# Sequence variants of a minibinder against a DUF6699 domain-containing protein

Target, a DUF6699 domain-containing protein from *Pholiota conissans* (possibly one domain of it): MDPPSAISRHHQSISSRAWKEAATSPPLPRISITIANFPWKFDVYASNGSYVTFEDVINKIYSSLRKNITGEDFATVSSSDQNRATRAYEQRYRRQRSKVAYDDEKRKGMKRVDFLMGYTRFGGLYNNSRSSDQWQLSIT
Starting binder, an 82-residue minibinder: METEEERERKRRKYLQLKKLFELFKKMDENQIAKLAANNSPPAKEFFDPFLEFINQFDPDEDEDEDDFNIAKIFAYLEANFN

Predicted complex (target, then binder):
């Protein structure tokens, strides 16, 4: 039985097909994405066993940015970057509109996304290196 | 125990995941094909709200090794909110 596809799921197939397309041209079995002044790389592997899809990229960015940092991660960056990331964390939980959300986000602590220093504007995804599998994500 | 707080967390999680699902749903082949080029309008239309979503709220309360993916979003919405 396939209840979601019986009614409305089929119009989602167009978007679903686009998600399965290769993220790069030419298609690659893995790519690495970096962000300037961001300590972590996004190493994206092909879930289909052949080439990295857009879905693979988006899943990796999401799962990675939501991870908590360690004390070692925090201690590794400059004190200026520590302060900026801390301010981003504080702004993230202080923006919550309910006490439950405020408490939950504060309790979770700092996440990798806080090391984007509060920037959330997409500035492009570039392959400026000689390696076709090395990509740079610009966030401003 | 299902307190008022737990009910609010469920509602918030639903609304946020629905927002993310609608964002994913409106991407089409042209928007995805432009990802590699640069700061294109279709890529920006997706990535700006996507990055803002990550920066504002994490609907998954558990920190674990499970891989997040779009299929998990669809499964969650179907299982918990009809």
């Amino acid at each position: 039985m396939d209840p979601p596809s019986a009614i409305s799921r089929h119009h989602q197939s167009i978007s679903s097909r686009a998600w399965k397309e290769a993220a790069t041209s030419p298609p690659l079995p893995r790519i690495s994405i970096t962000i300037a002044n961001f300590p972590w790389k996004f190493d994206v592997y092909a879930s289909n066993g052949s080439y990295v899809t857009f879905e693979d990229v988006i899943n990796k960015i999401y799962s990675s940015l939501r991870k908590n940092i360690t004390g070692e991660d925090f201690a590794t960056v400059s004190s200026s970057d520590q302060n900026r990331a801390t301010r981003a964390y504080e702004q993230r939980y202080r923006r919550q509109r309910s006490k439950v959300a405020y408490d939950d986000e504060k309790r979770k602590g700092m996440k990798r996304v806080d090391f984007l220093m509060g920037y959330t504007r997409f500035g492009g995804l570039y392959n400026n290196s000689r390696s076709s599998d090395q990509w740079q994500l610009s966030i401003t | 125990m299902e307190t008022e707080e737990e009910r609010e967390r469920k509602r918030r999680k639903y609304l946020q995941l629905k927002k993310l699902f609608e964002l994913f749903k409106k991407m089409d082949e042209n928007q995805i094909a432009k990802l590699a080029a640069n700061n294109s309008p279709p890529a920006k239309e997706f990535f700006d709200p996507f990055l803002e979503f990550i920066n504002q709220f994490d609907p998954d309360e558990d920190e674990d090794e499970d891989d997040f993916n779009i299929a998990k979003i669809f499964a969650y919405l179907e299982a918990n909110f009809n």

Every structure and every statement about binding below comes from computational prediction; nothing was measured.

The site on the target combined a greasy groove with a charged rim. W19, F54, I58, I61 and Y62 lined the groove, F122 and L125 formed a neighboring hydrophobic strand surface, and R66, R95, R97, R121, D104 and E105 supplied charge. The starting binder placed three helices here. Helix 2 filled the groove with F46, F47, F50 and F53, while helix 1 reached V100, A101 and D104, and helix 3 approached W19. Each variant below was built on the parent, meaning the top-ranked design at that point.

## 1. N38F and F50M

N38, in the loop before helix 2, touched the target's Y126. F50, in helix 2, sat among the target's I58, I61 and Y62. The double variant came out far behind the parent in the prediction, and the model could not place it reliably on the target. Loss of the F50 ring from a hydrophobic pocket may have contributed, but the pair does not separate the two mutations. The parent stayed.

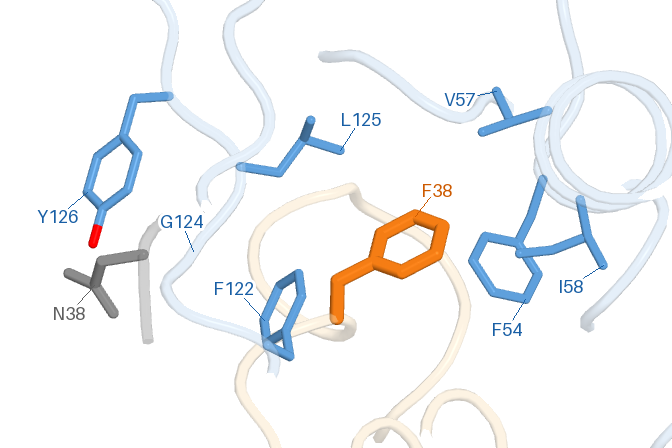
Close-up of N38F laid onto the earlier design's pose, near target residues F54, F122, L125 and Y126 (old side chain gray, new one orange, target residues blue). Each close-up shows one of several predicted models, with close polar atoms joined by dashes; the text follows the consensus of the predictions, so the two can differ.

## 2. F50Q

This mutation changed F50 alone, replacing the aromatic ring facing I58, I61 and Y62 with a polar amide. The model ranked the variant far lower than the parent and gave no dependable binding pose. Glutamine probably suited the greasy pocket poorly, and losing the ring is a cost that F50M would have shared. The parent was kept.

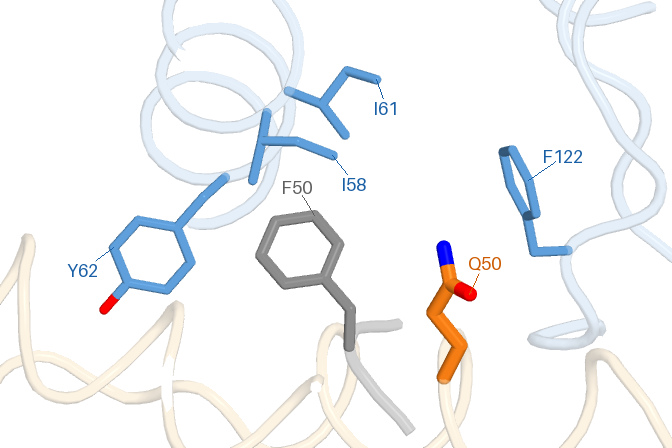
Close-up of F50Q with target residues I58, I61, Y62 and F122.

## 3. F68R

F68, in the loop leading to helix 3, rested against the target's Y62. Arginine put a long, positively charged side chain there. By the model, the variant was far less likely to bind, and its placement on the target was uncertain. A likely reason is that a charged group replaced a hydrophobic one beside an aromatic residue, with target arginines also nearby. The parent was unchanged.

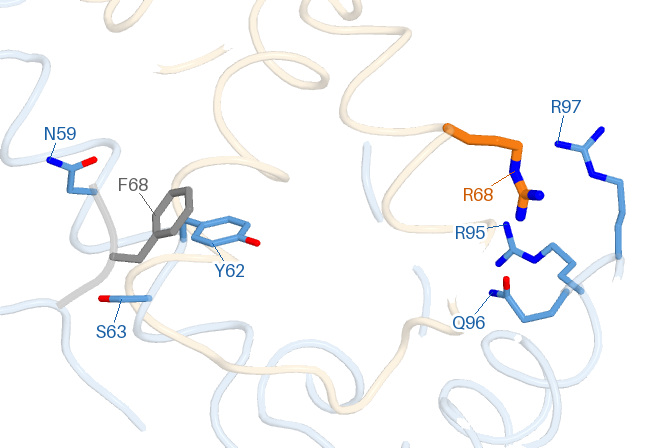
Close-up of F68R laid onto the earlier design's pose, with target residues N59, Y62, R95 and R97.

## 4. R12E and I54V

R12, in helix 1, touched A101 and formed a salt bridge with the target's D104. I54, in helix 2, contacted Y62, L65 and V113. The double variant ranked higher than its parent and became the new parent. E12 now made only slight contact with R97. V54 kept Y62 and L65, exchanged V113 for R66, and gained a backbone hydrogen bond to R66. Valine preserved the hydrophobic character at position 54, which may have helped, but neither mutation was tested alone.

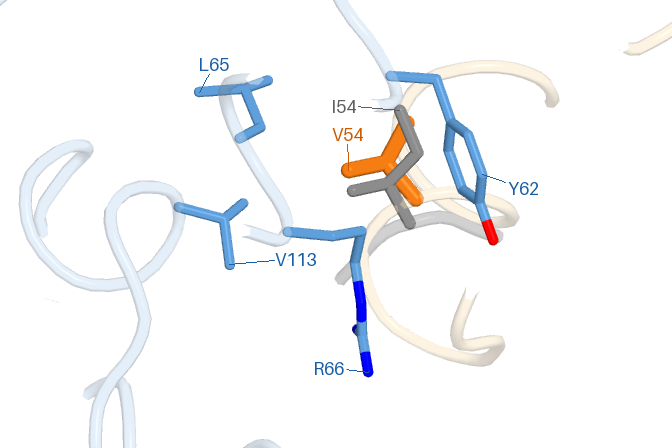
Close-up of I54V with target residues Y62, L65, R66 and V113.

## 5. A33L and F53Y

A33, in the loop after helix 1, made marginal contact with the target's A23 and S25. F53, in helix 2, lay against Y62. Together, the mutations were predicted to diminish binding severely, and no trustworthy pose emerged. F53Y added a polar hydroxyl in a largely hydrophobic area, while A33L added bulk at the edge; either could have mattered. The parent remained in place.

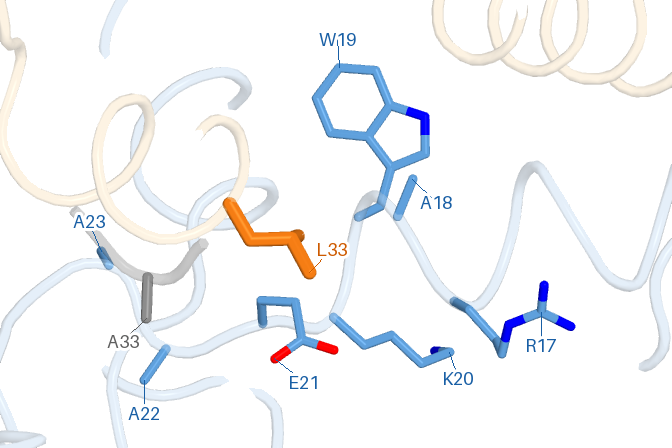
Close-up of A33L laid onto the earlier design's pose, with target residues A18, W19, A22 and A23.

## 6. D48F and F68H

D48, in helix 2, contacted R121, and its side chain hydrogen-bonded to the backbone of F122. F68 again faced Y62. The variant fell far behind the parent in the prediction, without a settled position on the target. Phenylalanine could supply neither the negative charge near R121 nor the hydrogen bond, and histidine is more polar than phenylalanine. The two effects cannot be separated. The parent carried on.

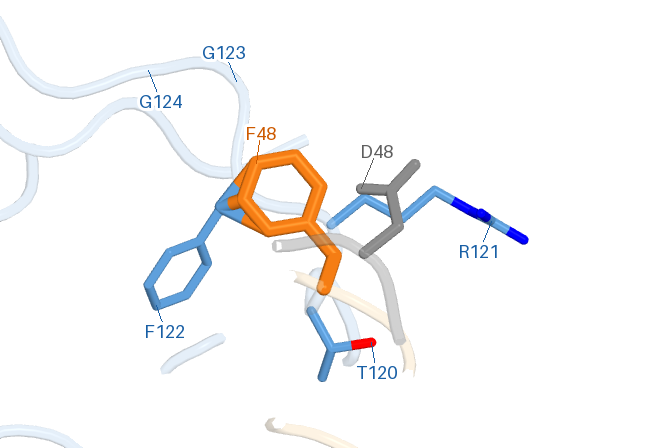
Close-up of D48F with target residues T120, R121, F122 and G123.

## 7. A36G

A36, in the loop between helices 1 and 2, only grazed the target's W135. Glycine removed its methyl group. The variant came out ahead in the prediction and was adopted as the parent. G36 still made only light contact, now with L125 as well as W135. These contacts hardly account for the gain; glycine's greater backbone freedom in a loop is one possible explanation.

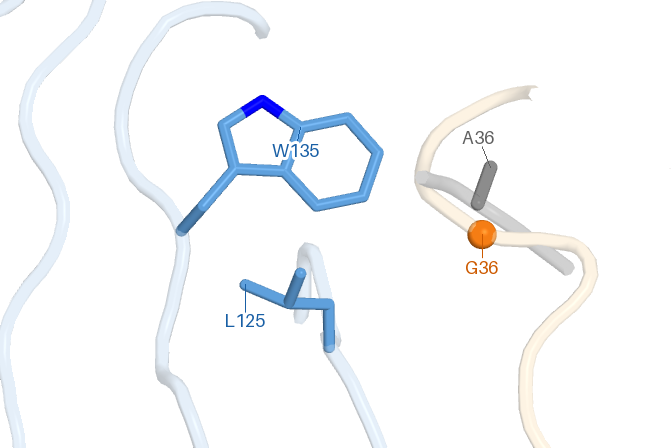
Close-up of A36G with target residues L125 and W135.

## 8. N55Y

N55, in helix 2, held a backbone hydrogen bond to the target's R66, while its side chain made no notable contact. Tyrosine put a large aromatic group at this position. The model judged the variant more likely to bind, and it replaced the parent. Y55 kept the backbone bond, reached V113, G118 and T120, and used its side chain to hydrogen-bond to the backbone of G118. Added aromatic surface with a polar hydroxyl plausibly explains the improvement, since this was the only mutation.

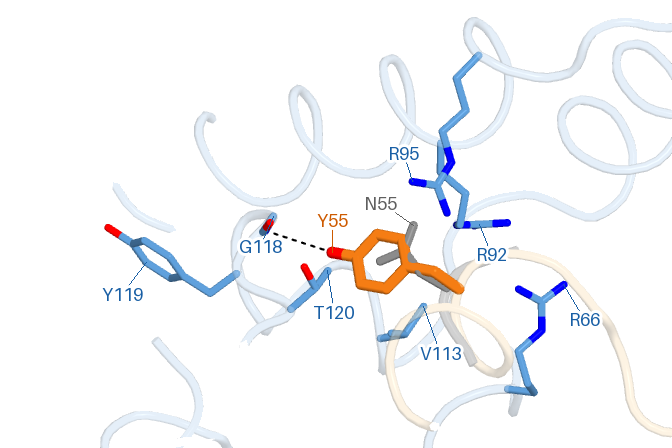
Close-up of N55Y with target residues R66, V113, G118 and T120.

## 9. A33L, F57Y and D58P

A33 now lightly touched A18 and F54. F57, at the end of helix 2, made backbone hydrogen bonds to Y62 and R66. Next to it, D58 formed salt bridges with R66, K108 and K111, but also sat near the acidic D104 and E105. This triple variant was predicted to boost binding and became the parent. L33 made firmer contact with A18 and F54, Y57 kept only the bond to Y62, and P58 lay against E105. Extra hydrophobic surface at position 33 and relief of acidic repulsion at position 58 are plausible contributors, though no single mutation can be credited. A33L had also appeared with F53Y in a variant that ranked far lower, so its effect may depend on its partners or on the parent.

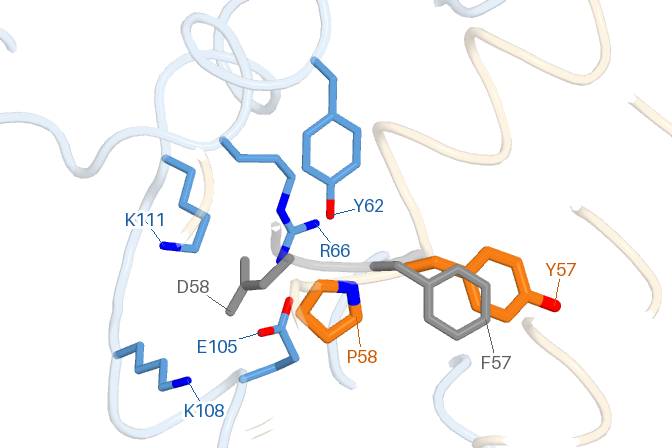
Close-up of F57Y and D58P with target residues Y62, R66, E105, K108 and K111.

## 10. R9Q

R9, in helix 1, lay against the target's A101. Glutamine removed its positive charge. The prediction put the variant level with the parent, so the parent was retained. Q9 formed hydrogen bonds to Q96 and to the backbones of R97 and S98, but contact between the binder's E78 and I14 disappeared. The new polar contacts may simply have been offset by losses such as this one.

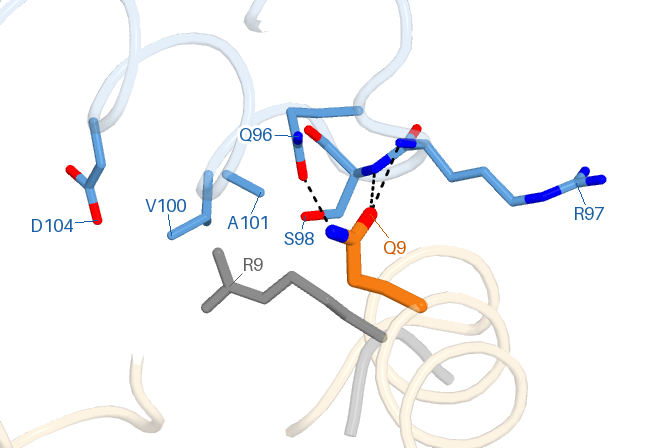
Close-up of R9Q with target residues Q96, R97, S98 and A101.

## 11. D48S, F53Y and F74M

D48 now formed a salt bridge with R121 as well as its hydrogen bond to the F122 backbone. F53 faced Y62, and F74, in helix 3, faced W19. The triple variant ranked far lower than the parent, which stayed. S48 kept the F122 bond but lost R121; Y53 and M74 kept their neighbors. Serine has no charge to pair with arginine, a likely part of the loss, but three mutations were made at once.

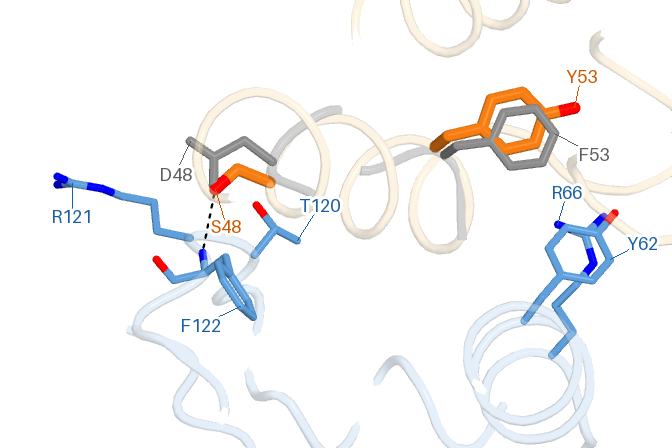
Close-up of D48S and F53Y with target residues Y62, R121 and F122.

## 12. R9Q and S40T

R9 again touched A101, while S40, in the loop before helix 2, had no steady contact with the target. Binding was predicted to be essentially unchanged, and the parent was not replaced. Q9 once more hydrogen-bonded around Q96, R97 and S98, whereas T40 still met nothing consistently. Position 9 thus appeared tolerant of losing its charge, and S40T brought no visible benefit in this pairing.

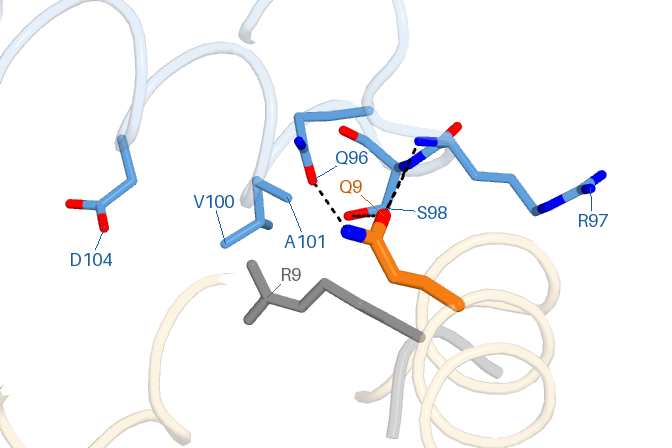
Close-up of R9Q with target residues Q96, R97, S98 and A101.

## 13. N38S

N38 touched the target's L125. Serine is smaller but also polar. The variant came out behind in the prediction, by a clear rather than drastic margin, and the parent held. S38 actually touched both F122 and L125, and its side chain hydrogen-bonded to the L125 backbone. Elsewhere, the salt bridge between the binder's D28 and R17 was lost. The local contacts do not explain the decline; that distant loss may have contributed.

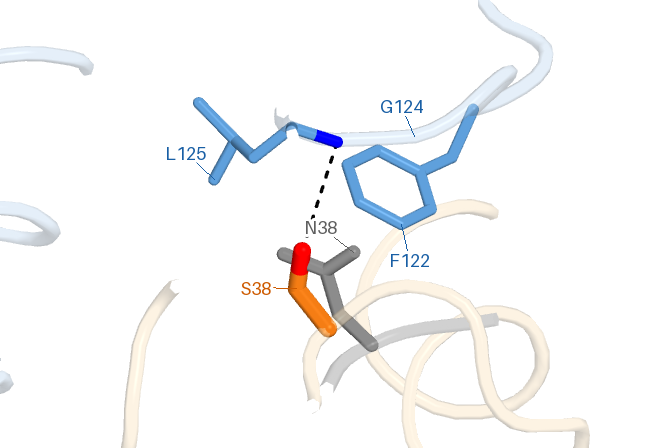
Close-up of N38S with target residues F122, G124 and L125.

## 14. D48S, I70L and F74M

D48 bridged to R121 and bonded to the F122 backbone. In helix 3, I70 contacted W19, E55 and I58 and made a backbone hydrogen bond to N59, while F74 lay against W19. By the model, this combination was much less likely to bind, leaving the parent in place. S48 lost R121, L70 kept only W19, and M74 only brushed I14. Weaker hydrophobic contact from helix 3 and the lost charge pair could both have contributed.

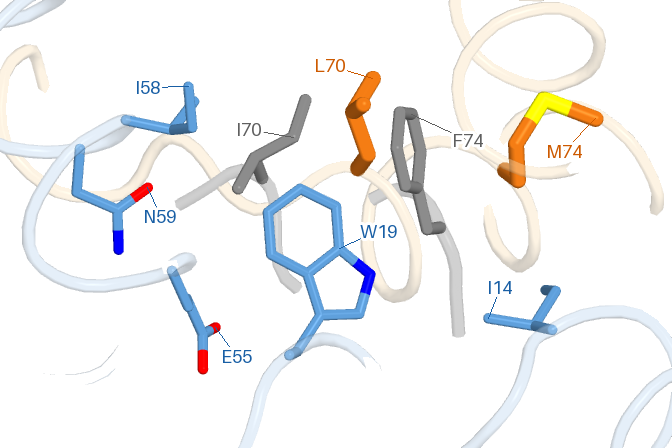
Close-up of I70L and F74M with target residues I14, W19, E55, I58 and N59.

## 15. D48S, Q56L and I70L

D48 and I70 began with the contacts just described. Q56, at the end of helix 2, touched R95 and made a backbone hydrogen bond to Q96. The variant ranked lower than the parent, plainly but not drastically, and was not carried forward. L56 preserved both of its predecessor's contacts. L70 kept I58 and the N59 bond but lost W19 and E55, while S48 again lost R121. The missing charge pair is a reasonable suspect, not an isolated cause.

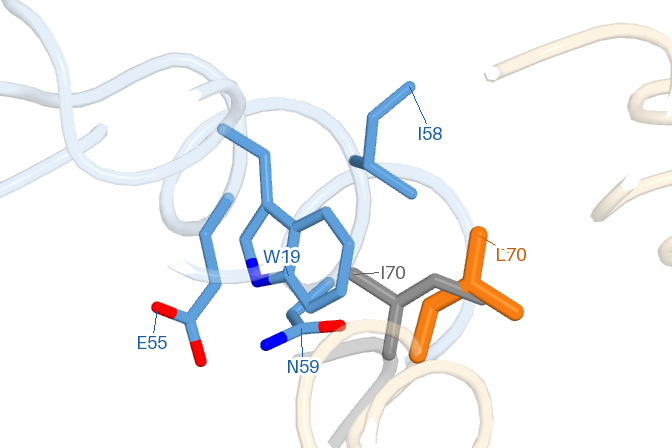
Close-up of I70L with target residues W19, E55, I58 and N59.

## 16. D28E and D48S

D28, in helix 1, formed a salt bridge with the target's R17, and D48 formed one with R121. The pair was predicted to diminish binding greatly, so the parent stood. E28 touched A18 instead of pairing with R17, although glutamate carries the same charge as aspartate; its extra length may not have suited this spot. S48 lost R121 as before. Two charge pairs had gone, and their separate costs remain unknown.

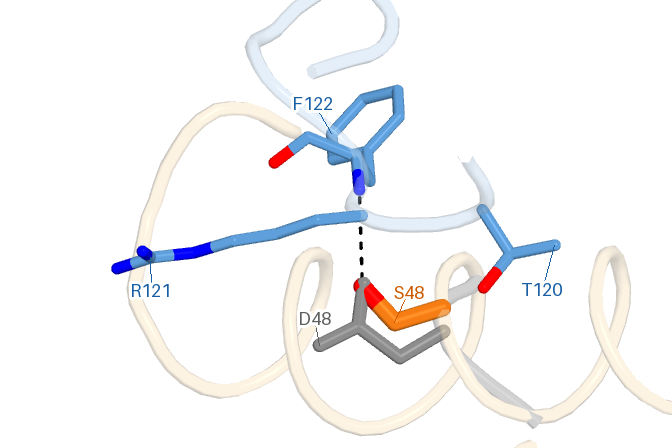
Close-up of D48S with target residues T120, R121 and F122.

## 17. L33Y, L51Q and P58K

L33 lay against A18 and F54, L51 in helix 2 against T120, F122 and I139, and P58 against E105. The triple variant finished far behind the parent in the prediction, and the whole binder shifted on the target. Y33 lost F54. Q51 gained hydrogen bonds to Y62 and to the backbones of T120 and F122, but lost I139. K58 formed a salt bridge with E105. Placing a polar amide in a hydrophobic contact is a plausible cost, though the three mutations remain entangled.

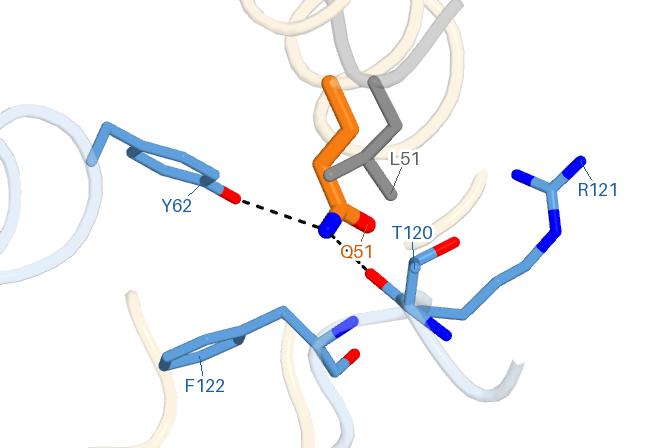
Close-up of L51Q, with the old binder laid onto the new pose, and target residues Y62, T120, R121 and F122.

## Final design

The highest-ranked design was the parent established in section 9, carrying R12E, A33L, A36G, I54V, N55Y, F57Y and D58P. It came out far ahead of the starting binder in the prediction.

Final binder: METEEERERKREKYLQLKKLFELFKKMDENQILKLGANNSPPAKEFFDPFLEFVYQYPPDEDEDEDDFNIAKIFAYLEANFN

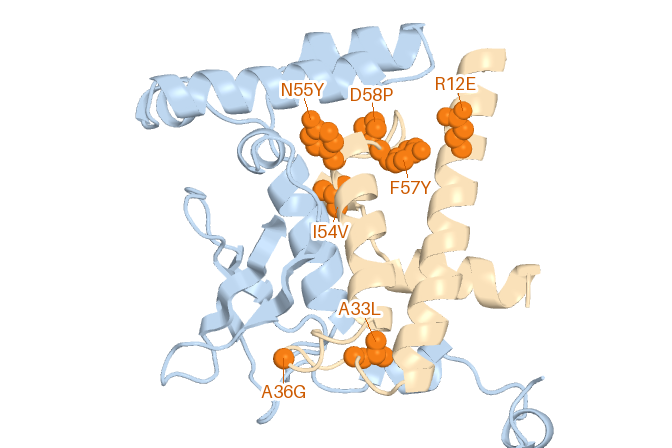
The whole final complex, with the target in pale blue, the binder in pale orange and the side chains that differ from the start as orange spheres.

## What the site asks of a binder

The predictions favor a hydrophobic helix 2 in the groove. F50 should stay aromatic: glutamine alone ranked far lower, and methionine did so in a pair. F46 and F47, never varied, fill the same region against F54 and I58. F68 is best left hydrophobic beside Y62, since arginine alone fared very poorly. L51, F53, I70 and F74 also look worth keeping, but they were changed only in combinations.

At the edge, a large aromatic residue with a polar group suits position 55, as N55Y showed by itself. Leucine at 33 appears useful in the final setting, while glycine at 36 was favored for reasons the contacts do not reveal. N38 is better kept than changed to serine.

Around the rim, acidic binder residues suit the target's arginines: D48 with R121, D28 with R17, E52 with R95 and E12 with R97. Every variant that altered D48 ranked lower, always with other mutations present. Position 9 tolerates either arginine or glutamine. Near D104 and E105, proline at 58 accompanied a gain where aspartate had been, so adding acid there seems unwise. Above all, the predictions advise against placing polar or charged side chains in the groove, even when they bring new hydrogen bonds.